Q: The target is a PepSY domain-containing protein from Methylobacteriaceae.

Target sequence: MRLTTTLLALTLIAGSSLAARADEKLPPDQQAKVEAMLKQEGFTKWKEIELDDGMIEVDDAIDASGKQFDLKLDPKTLAIVKRKAE

Starting minibinder: MRVEKRKDSAILIFEEGDRFISLEVRKSNGKVRLFADYPDKDGGMNAMRSPEADYTLEDLKEVFFIYFGRSDFYEEFFRKAEELYEEYKNQ

This is the structural model for those sequences.
């Protein structure tokens, strides 16, 4: 059931900065904590860390073996709650 | 379901098919780490991997159930996890 998704995309005409904040940066404190957690969990580099739809998303995280993942984190605990290999 | 005891920690592990969940409790500080994996129906992996930080087991359980849902499998795991956590959190 994805009819509302299309309507939400059209609501860009309401001038909602939420959609325009697709490149939303985390607050500096939170950004540093996420980067520290990523290093602790064995990731060596990543492309982007952003807040999207109430979750922290990490694009193209590379682990020590060279494998690439997209990650979703819980913003309160920073726990990884989804990991998708590319 | 099994418990692996190590010098500074104990780990409750539950595996079934392609599902994995574990809780490690560190004796020296009572801190916990939760790991869980299972394949998503859309080709990804539903995975939880908590950082080592100042969280209680209840905090991690609440986050887990928000993203993974409740089931008898997970309820049984967390019931045992609470027993292990209580045994070791006061070390």
């Amino acid at each position: 059931m994805r009819l509302t998704t299309t309507l939400l995309a059209l609501t860009l005409i309401a001038g909602s900065s939420l959609a325009a904040r697709a490149d939303e940066k985390l607050p500096p404190d939170q950004q540093a904590k996420v980067e520290a957690m990523l290093k602790q969990e064995g990731f060596t580099k990543w492309k982007e860390i952003e807040l999207d739809d109430g979750m922290i998303e990490v694009d193209d995280a590379i682990d020590a073996s060279g494998k690439q993942f997209d990650l979703k984190l819980d913003p309160k605990t920073l726990a990884i709650v989804k990991r998708k290999a590319e | 379901m099994r418990v692996e005891k190590r010098k500074d920690s104990a780990i409750l592990i539950f595996e079934e098919g392609d599902r994995f969940i574990s809780l490690e409790v560190r004796k020296s500080n009572g801190k916990v780490r939760l790991f869980a994996d299972y394949p998503d129906k859309d080709g990804g992996m539903n995975a939880m991997r908590s950082p080592e930080a100042d969280y209680t087991l209840e905090d991690l359980k609440e986050v887990f159930f928000i993203y993974f849902g409740r089931s008898d499998f997970y309820e049984e795991f967390f019931r045992k996890a609470e027993e292990l956590y209580e045994e070791y959190k006061n070390q």

A: All structures and outcomes here are computed predictions, with no binding measured.

Q: What does R33→Y + D37→W + Y67→H do to the binder?

A: R33 and D37 sit in strand 4 and Y67 in helix 1, with no contacts to assign because the starting design has no reliable placement on the target. The candidate is a poorer predicted binder. It has no reliable placement either, so contacts offer no explanation. The start remains the parent, the design that receives further mutations.

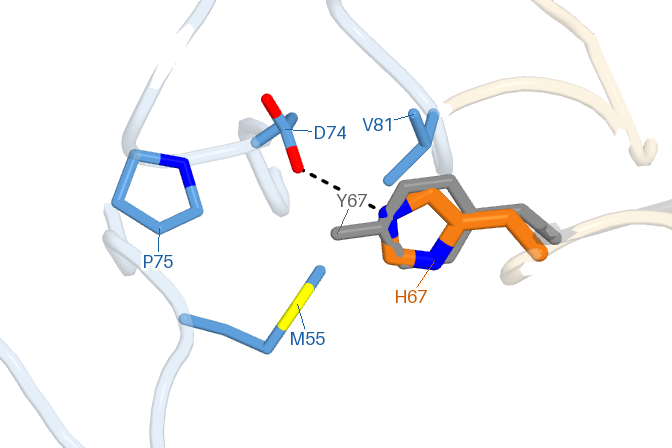
Y67→H near target M55, D74 and V81, with the old side chain gray, the new one orange and target residues blue. These views use one predicted model apiece and draw its polar contacts as dashes; the text follows the consensus of the predictions, so the two can differ.

Q: And D37→Y + A47→I + Y55→Q + V63→N?

A: These lie in strand 4, strand 5, a loop and helix 1, again without known partners. The set is computed to be unfavorable and is dropped. Its placement stays uncertain, as does the reason.

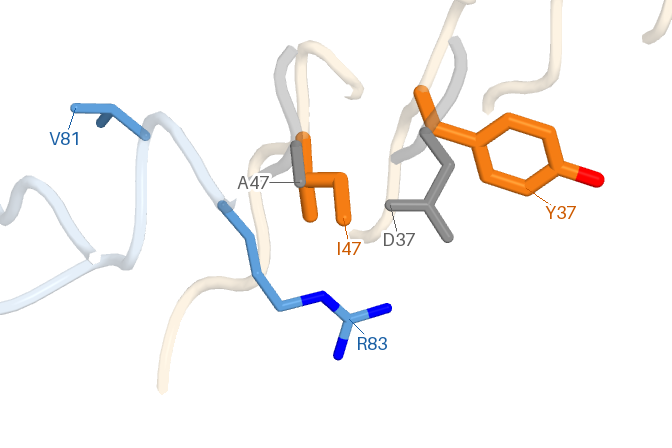
A47→I + D37→Y near target V81 and R83.

Q: What about A47→Y + A53→N + E62→Y + I66→K?

A: A47 in strand 5, A53 in a loop, and E62 and I66 in helix 1 have no defined contacts. This candidate is a better predicted binder and becomes the parent. A definite pose appears: Y47 rests on target I80 and R83 and pairs its backbone with target K82, while N53 grazes target Q40. Y62 lies against target K76, and K66 forms a salt bridge with target D74. Strand pairing and complementary charge probably help, though no single mutation can be credited.

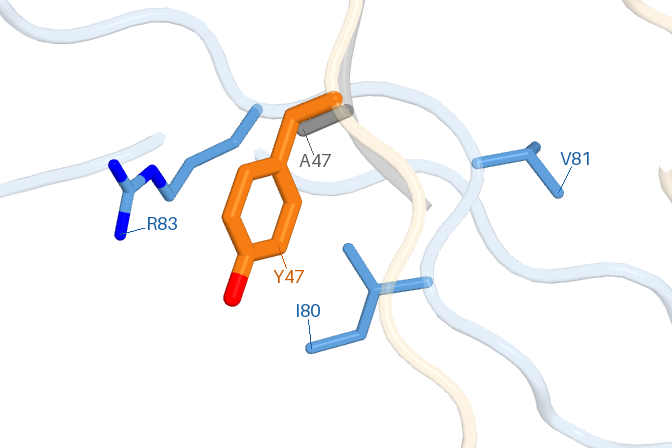
A47→Y beside target I80, V81 and R83.

Q: How does P39→E + N46→I + Y47→A fare?

A: P39 in strand 4 and N46 in strand 5 have no stable partners, whereas Y47 meets target I80, K82 and R83. The combination is computed to be favorable and is kept. The pose shifts, and A47 packs and pairs its backbone with target I80, replacing a backbone bond from binder R49. E39 brushes target R83, and I46 target I80. Binder M45 gains target I80 and R83, while binder D40 loses its salt bridge to target K82. The smaller alanine may let the strand settle into a different register.

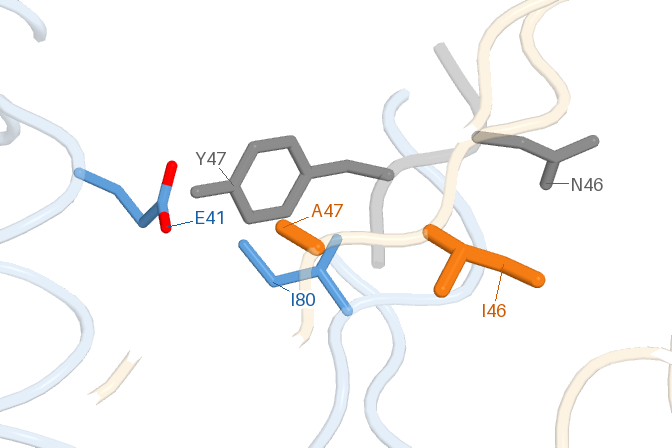
Y47→A + N46→I near target E41 and I80, with the old binder laid onto the new pose.

Q: What happens with G43→S + Y55→S + D59→N + Y62→K?

A: G43 in strand 5 pairs its backbone with target R83. Y55 packs against target T77 and hydrogen-bonds to its backbone, D59 in helix 1 grazes that threonine, and Y62 covers target K76 and T77. The result is a far poorer predicted binder, so the parent stays. No dependable pose remains. Losing both rings around target T77 is a plausible cause, and K62 might also repel target K76.

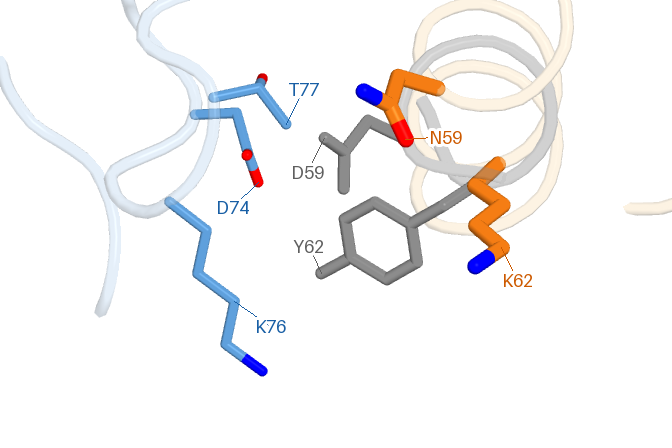
Y62→K + D59→N near target D74, K76 and T77.

Q: And A47→S + E52→V + N53→M + Y55→E?

A: A47 holds target I80 and Y55 target T77. The loop residue E52 lightly touches target A36, and N53 skims target K33, T77 and L78. These mutations are computed to be unfavorable and are discarded. The placement becomes uncertain, perhaps because packing at positions 47 and 55 is disturbed.

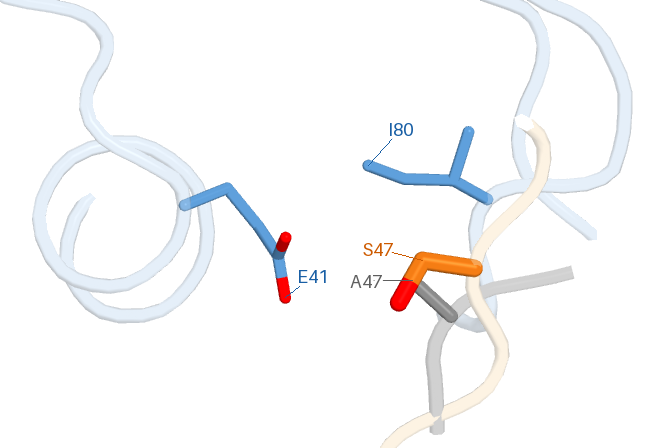
A47→S near target E41 and I80, with the candidate laid onto the parent's pose.

Q: What does Y55→E do alone?

A: It removes the loop tyrosine that packs and hydrogen-bonds at target T77. The candidate is a poorer predicted binder and is not kept. E55 finds no lasting partner, although binder D59 now leans on target T77. Glutamate apparently cannot replace the tyrosine's broad ring and hydrogen bond.

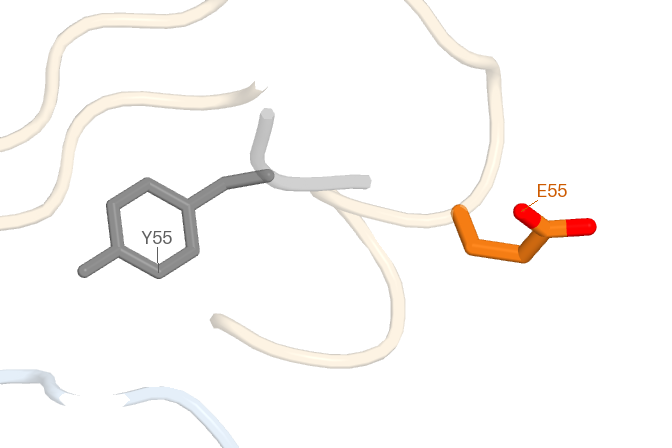
Y55→E, with the old binder laid onto the new pose.

Q: And K66→G?

A: K66 reaches from helix 1 to form the salt bridge with target D74. Its replacement is computed to be unfavorable, so lysine stays. The pose is no longer reliable, suggesting that the charge pair helps position the binder, although glycine may also loosen the helix.

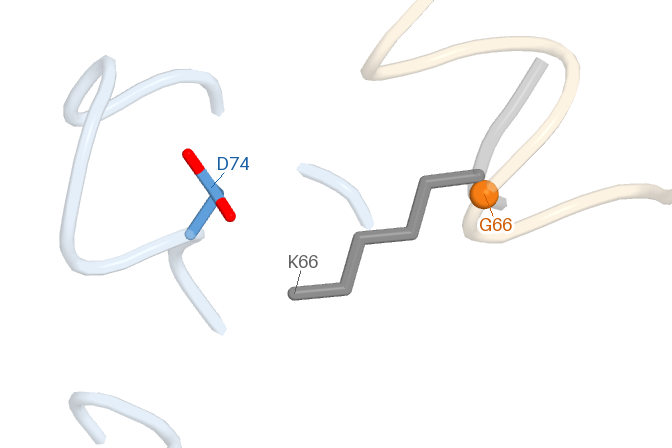
K66→G beside target D74.

Q: What comes of R33→F + M45→V + E52→V + Y74→F?

A: M45 in strand 5 lies on target I80 and R83, and E52 grazes target A36. Neither R33 nor Y74, in helix 2, holds the target. A better predicted binder results and becomes the parent. V45 adds target K82 to its packing, and V52 nestles against target M37 and Q40, with a backbone hydrogen bond to the latter. Both phenylalanines stay off the interface. Valine plausibly suits both the binder's strand and the partly nonpolar face of the target helix, but neither effect is isolated.

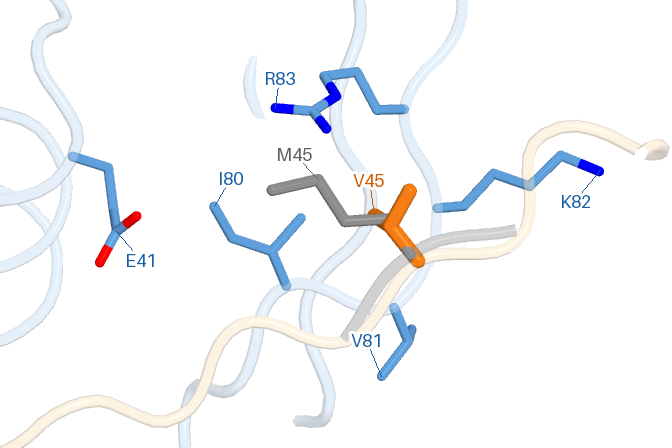
M45→V near target I80, K82 and R83.

Q: How about R49→L + Y55→S + K66→I + Y67→R?

A: R49 in strand 5 makes a salt bridge with target E41 and a backbone hydrogen bond to target Q40. Y55 holds target T77, K66 and Y67 both bond to target D74, and Y67 also packs against target M55 and V81. This set is computed to be strongly unfavorable and is dropped. No clear pose survives, probably because both salt bridges go and a charge replaces a ring on a nonpolar patch.

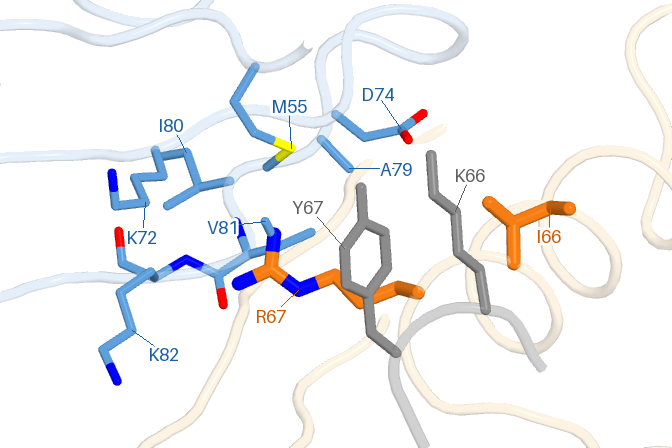
Y67→R + K66→I near target M55, D74 and V81, with the candidate laid onto the parent's pose.

Q: And F20→R + V25→I + K27→R + K41→S?

A: The first three are in strand 3 and K41 is in a loop, all without persistent target contacts. The candidate is a better predicted binder and takes over as parent. The new residues have no such contacts either, so the interface does not explain the gain.

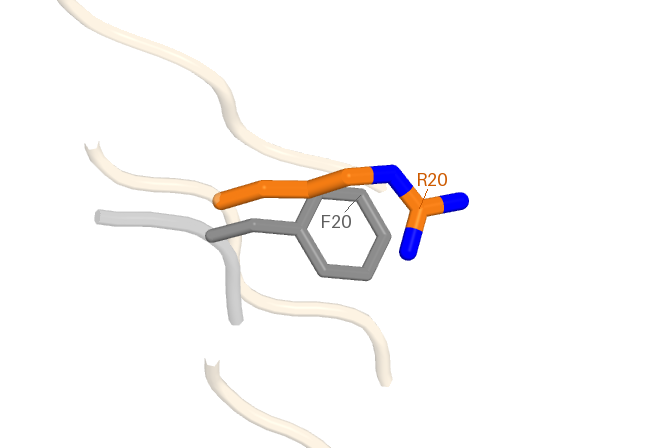
F20→R in the binder.

Q: What does I46→S + A47→V + V52→E + Y62→E do?

A: In this parent, I46 skims target I80 and V81, A47 pairs with target I80, V52 rests on target A36, and Y62 covers target K76 and T77. The mutations give a far poorer predicted binder and are not kept. V47 touches target A79 but lacks the backbone bond, S46 only grazes target I80, and E52 disengages. E62 gains a salt bridge with target K76, while binder R49 loses its own with target E41. The new charge pair seems unable to offset the lost pairing and packing.

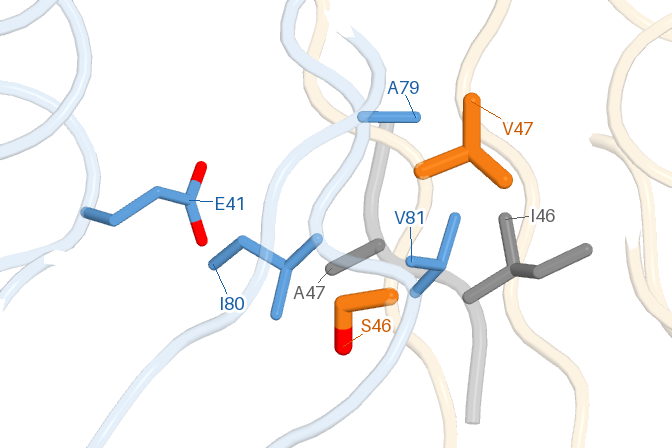
A47→V + I46→S near target A79, I80 and V81.

Q: And I46→M + A47→L + R49→Y + Y62→R?

A: I46, A47 and Y62 have those same partners, and R49 pairs with target E41 while lying near the like-charged target R83. The combination is computed to be strongly unfavorable, leaving the parent unchanged. The binder has no trustworthy placement. Crowding at position 47, the missing salt bridge and repulsion between R62 and target K76 could each contribute.

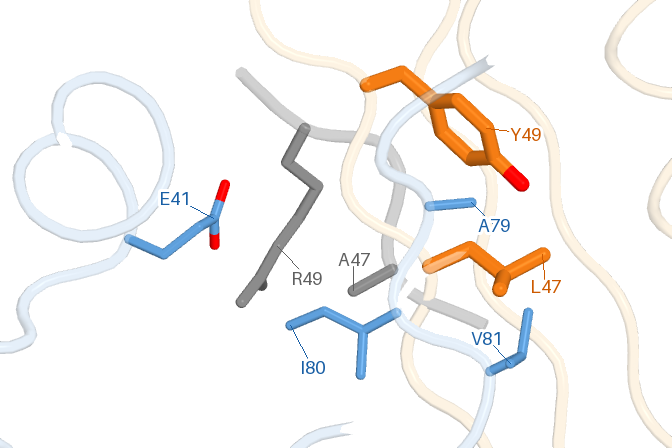
A47→L + R49→Y near target E41, A79 and I80.

Q: What about A47→V + R49→K + Y55→E?

A: The old residues engage target I80, E41 and T77, respectively. This is a far poorer predicted binder and is set aside. V47 and K49 merely brush their partners, E55 has none, and binder S50 leaves target M37. Y55→E alone costs less in an earlier parent, so the strand mutations probably add harm, even though lysine preserves the charge.

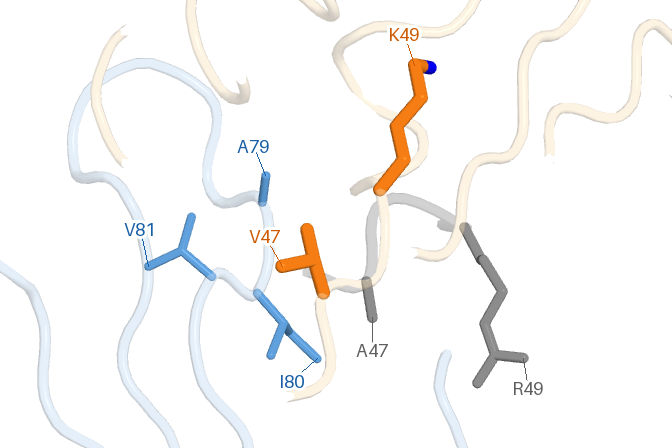
A47→V + R49→K near target A79, I80 and V81, with the old binder laid onto the new pose.

Q: How does V45→D + V52→L + K66→H + Y67→M fare?

A: V45 lies against target K82 and R83, and V52 against target A36. K66 and Y67 share target D74, with the ring also covering target M55 and V81. The set is computed to be strongly unfavorable and is discarded. The pose becomes uncertain, possibly because the hold on target D74 weakens and aspartate suits a strand poorly.

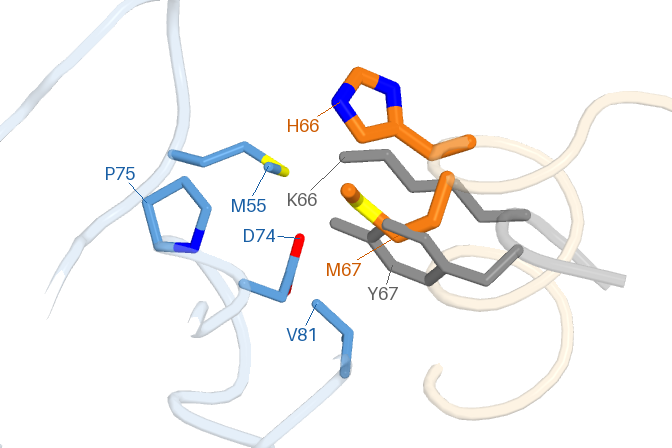
Y67→M + K66→H near target M55, D74 and V81.

Q: And S9→R?

A: S9, in strand 2, has no stable target contact. The mutation is computed to be favorable and is kept. R9 has no partner either, but the backbones of binder R49, S50 and V52 gain hydrogen bonds to target Q40. R49 no longer lies close to target R83, while V45 leaves target K82 and S50 leaves target M37. The effect appears indirect, and its cause is unclear.

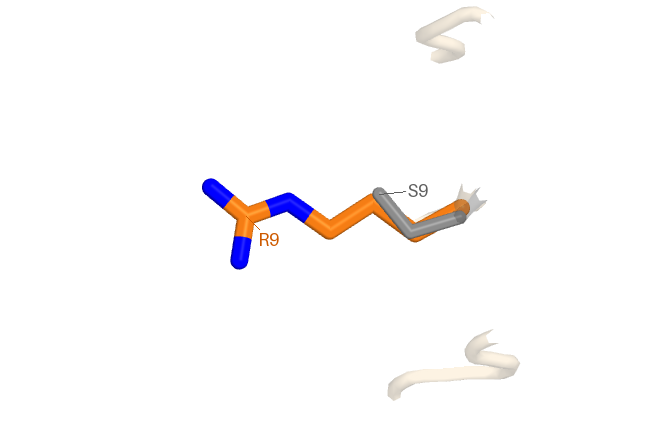
S9→R in the binder.

Q: Which design is best overall?

A: The one carrying S9→R, a far better predicted binder than the start, with a confidently modelled interface.

Its sequence: MRVEKRKDRAILIFEEGDRRISLEIRRSNGKVFLFADYEDSDGGVIAMRSPVNDYTLEDLKYVFFKYFGRSDFFEEFFRKAEELYEEYKNQ

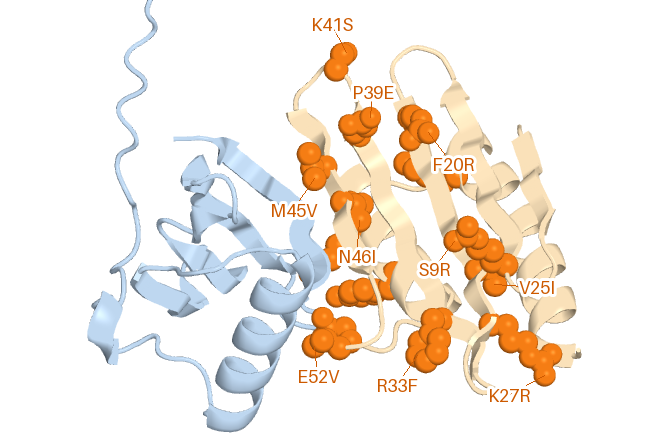
The final complex, with the target pale blue, the binder pale orange and side chains that differ from the start as orange spheres.

Q: What does this target want from a binder?

A: The predictions favor a strand whose backbone pairs with target I80, with a small alanine at binder position 47. Around it, nonpolar V45 and M48 pack against target R83 and A79, and arginine at 49 meets target E41. The following loop offers backbone hydrogen bonds to target Q40, a valine at 52 for target A36 and M37, and a tyrosine at 55 for target T77. In helix 1, they favor tyrosine at 62 over target K76 and T77, valine at 63 against target T77 and A79, lysine at 66 for target D74, and tyrosine at 67 across target M55, D74 and V81.

Single mutations argue against glutamate at 55 and glycine at 66. Less directly, grouped mutations argue against valine or leucine at 47 in this pose, charged residues at 62, and replacing R49 or Y67.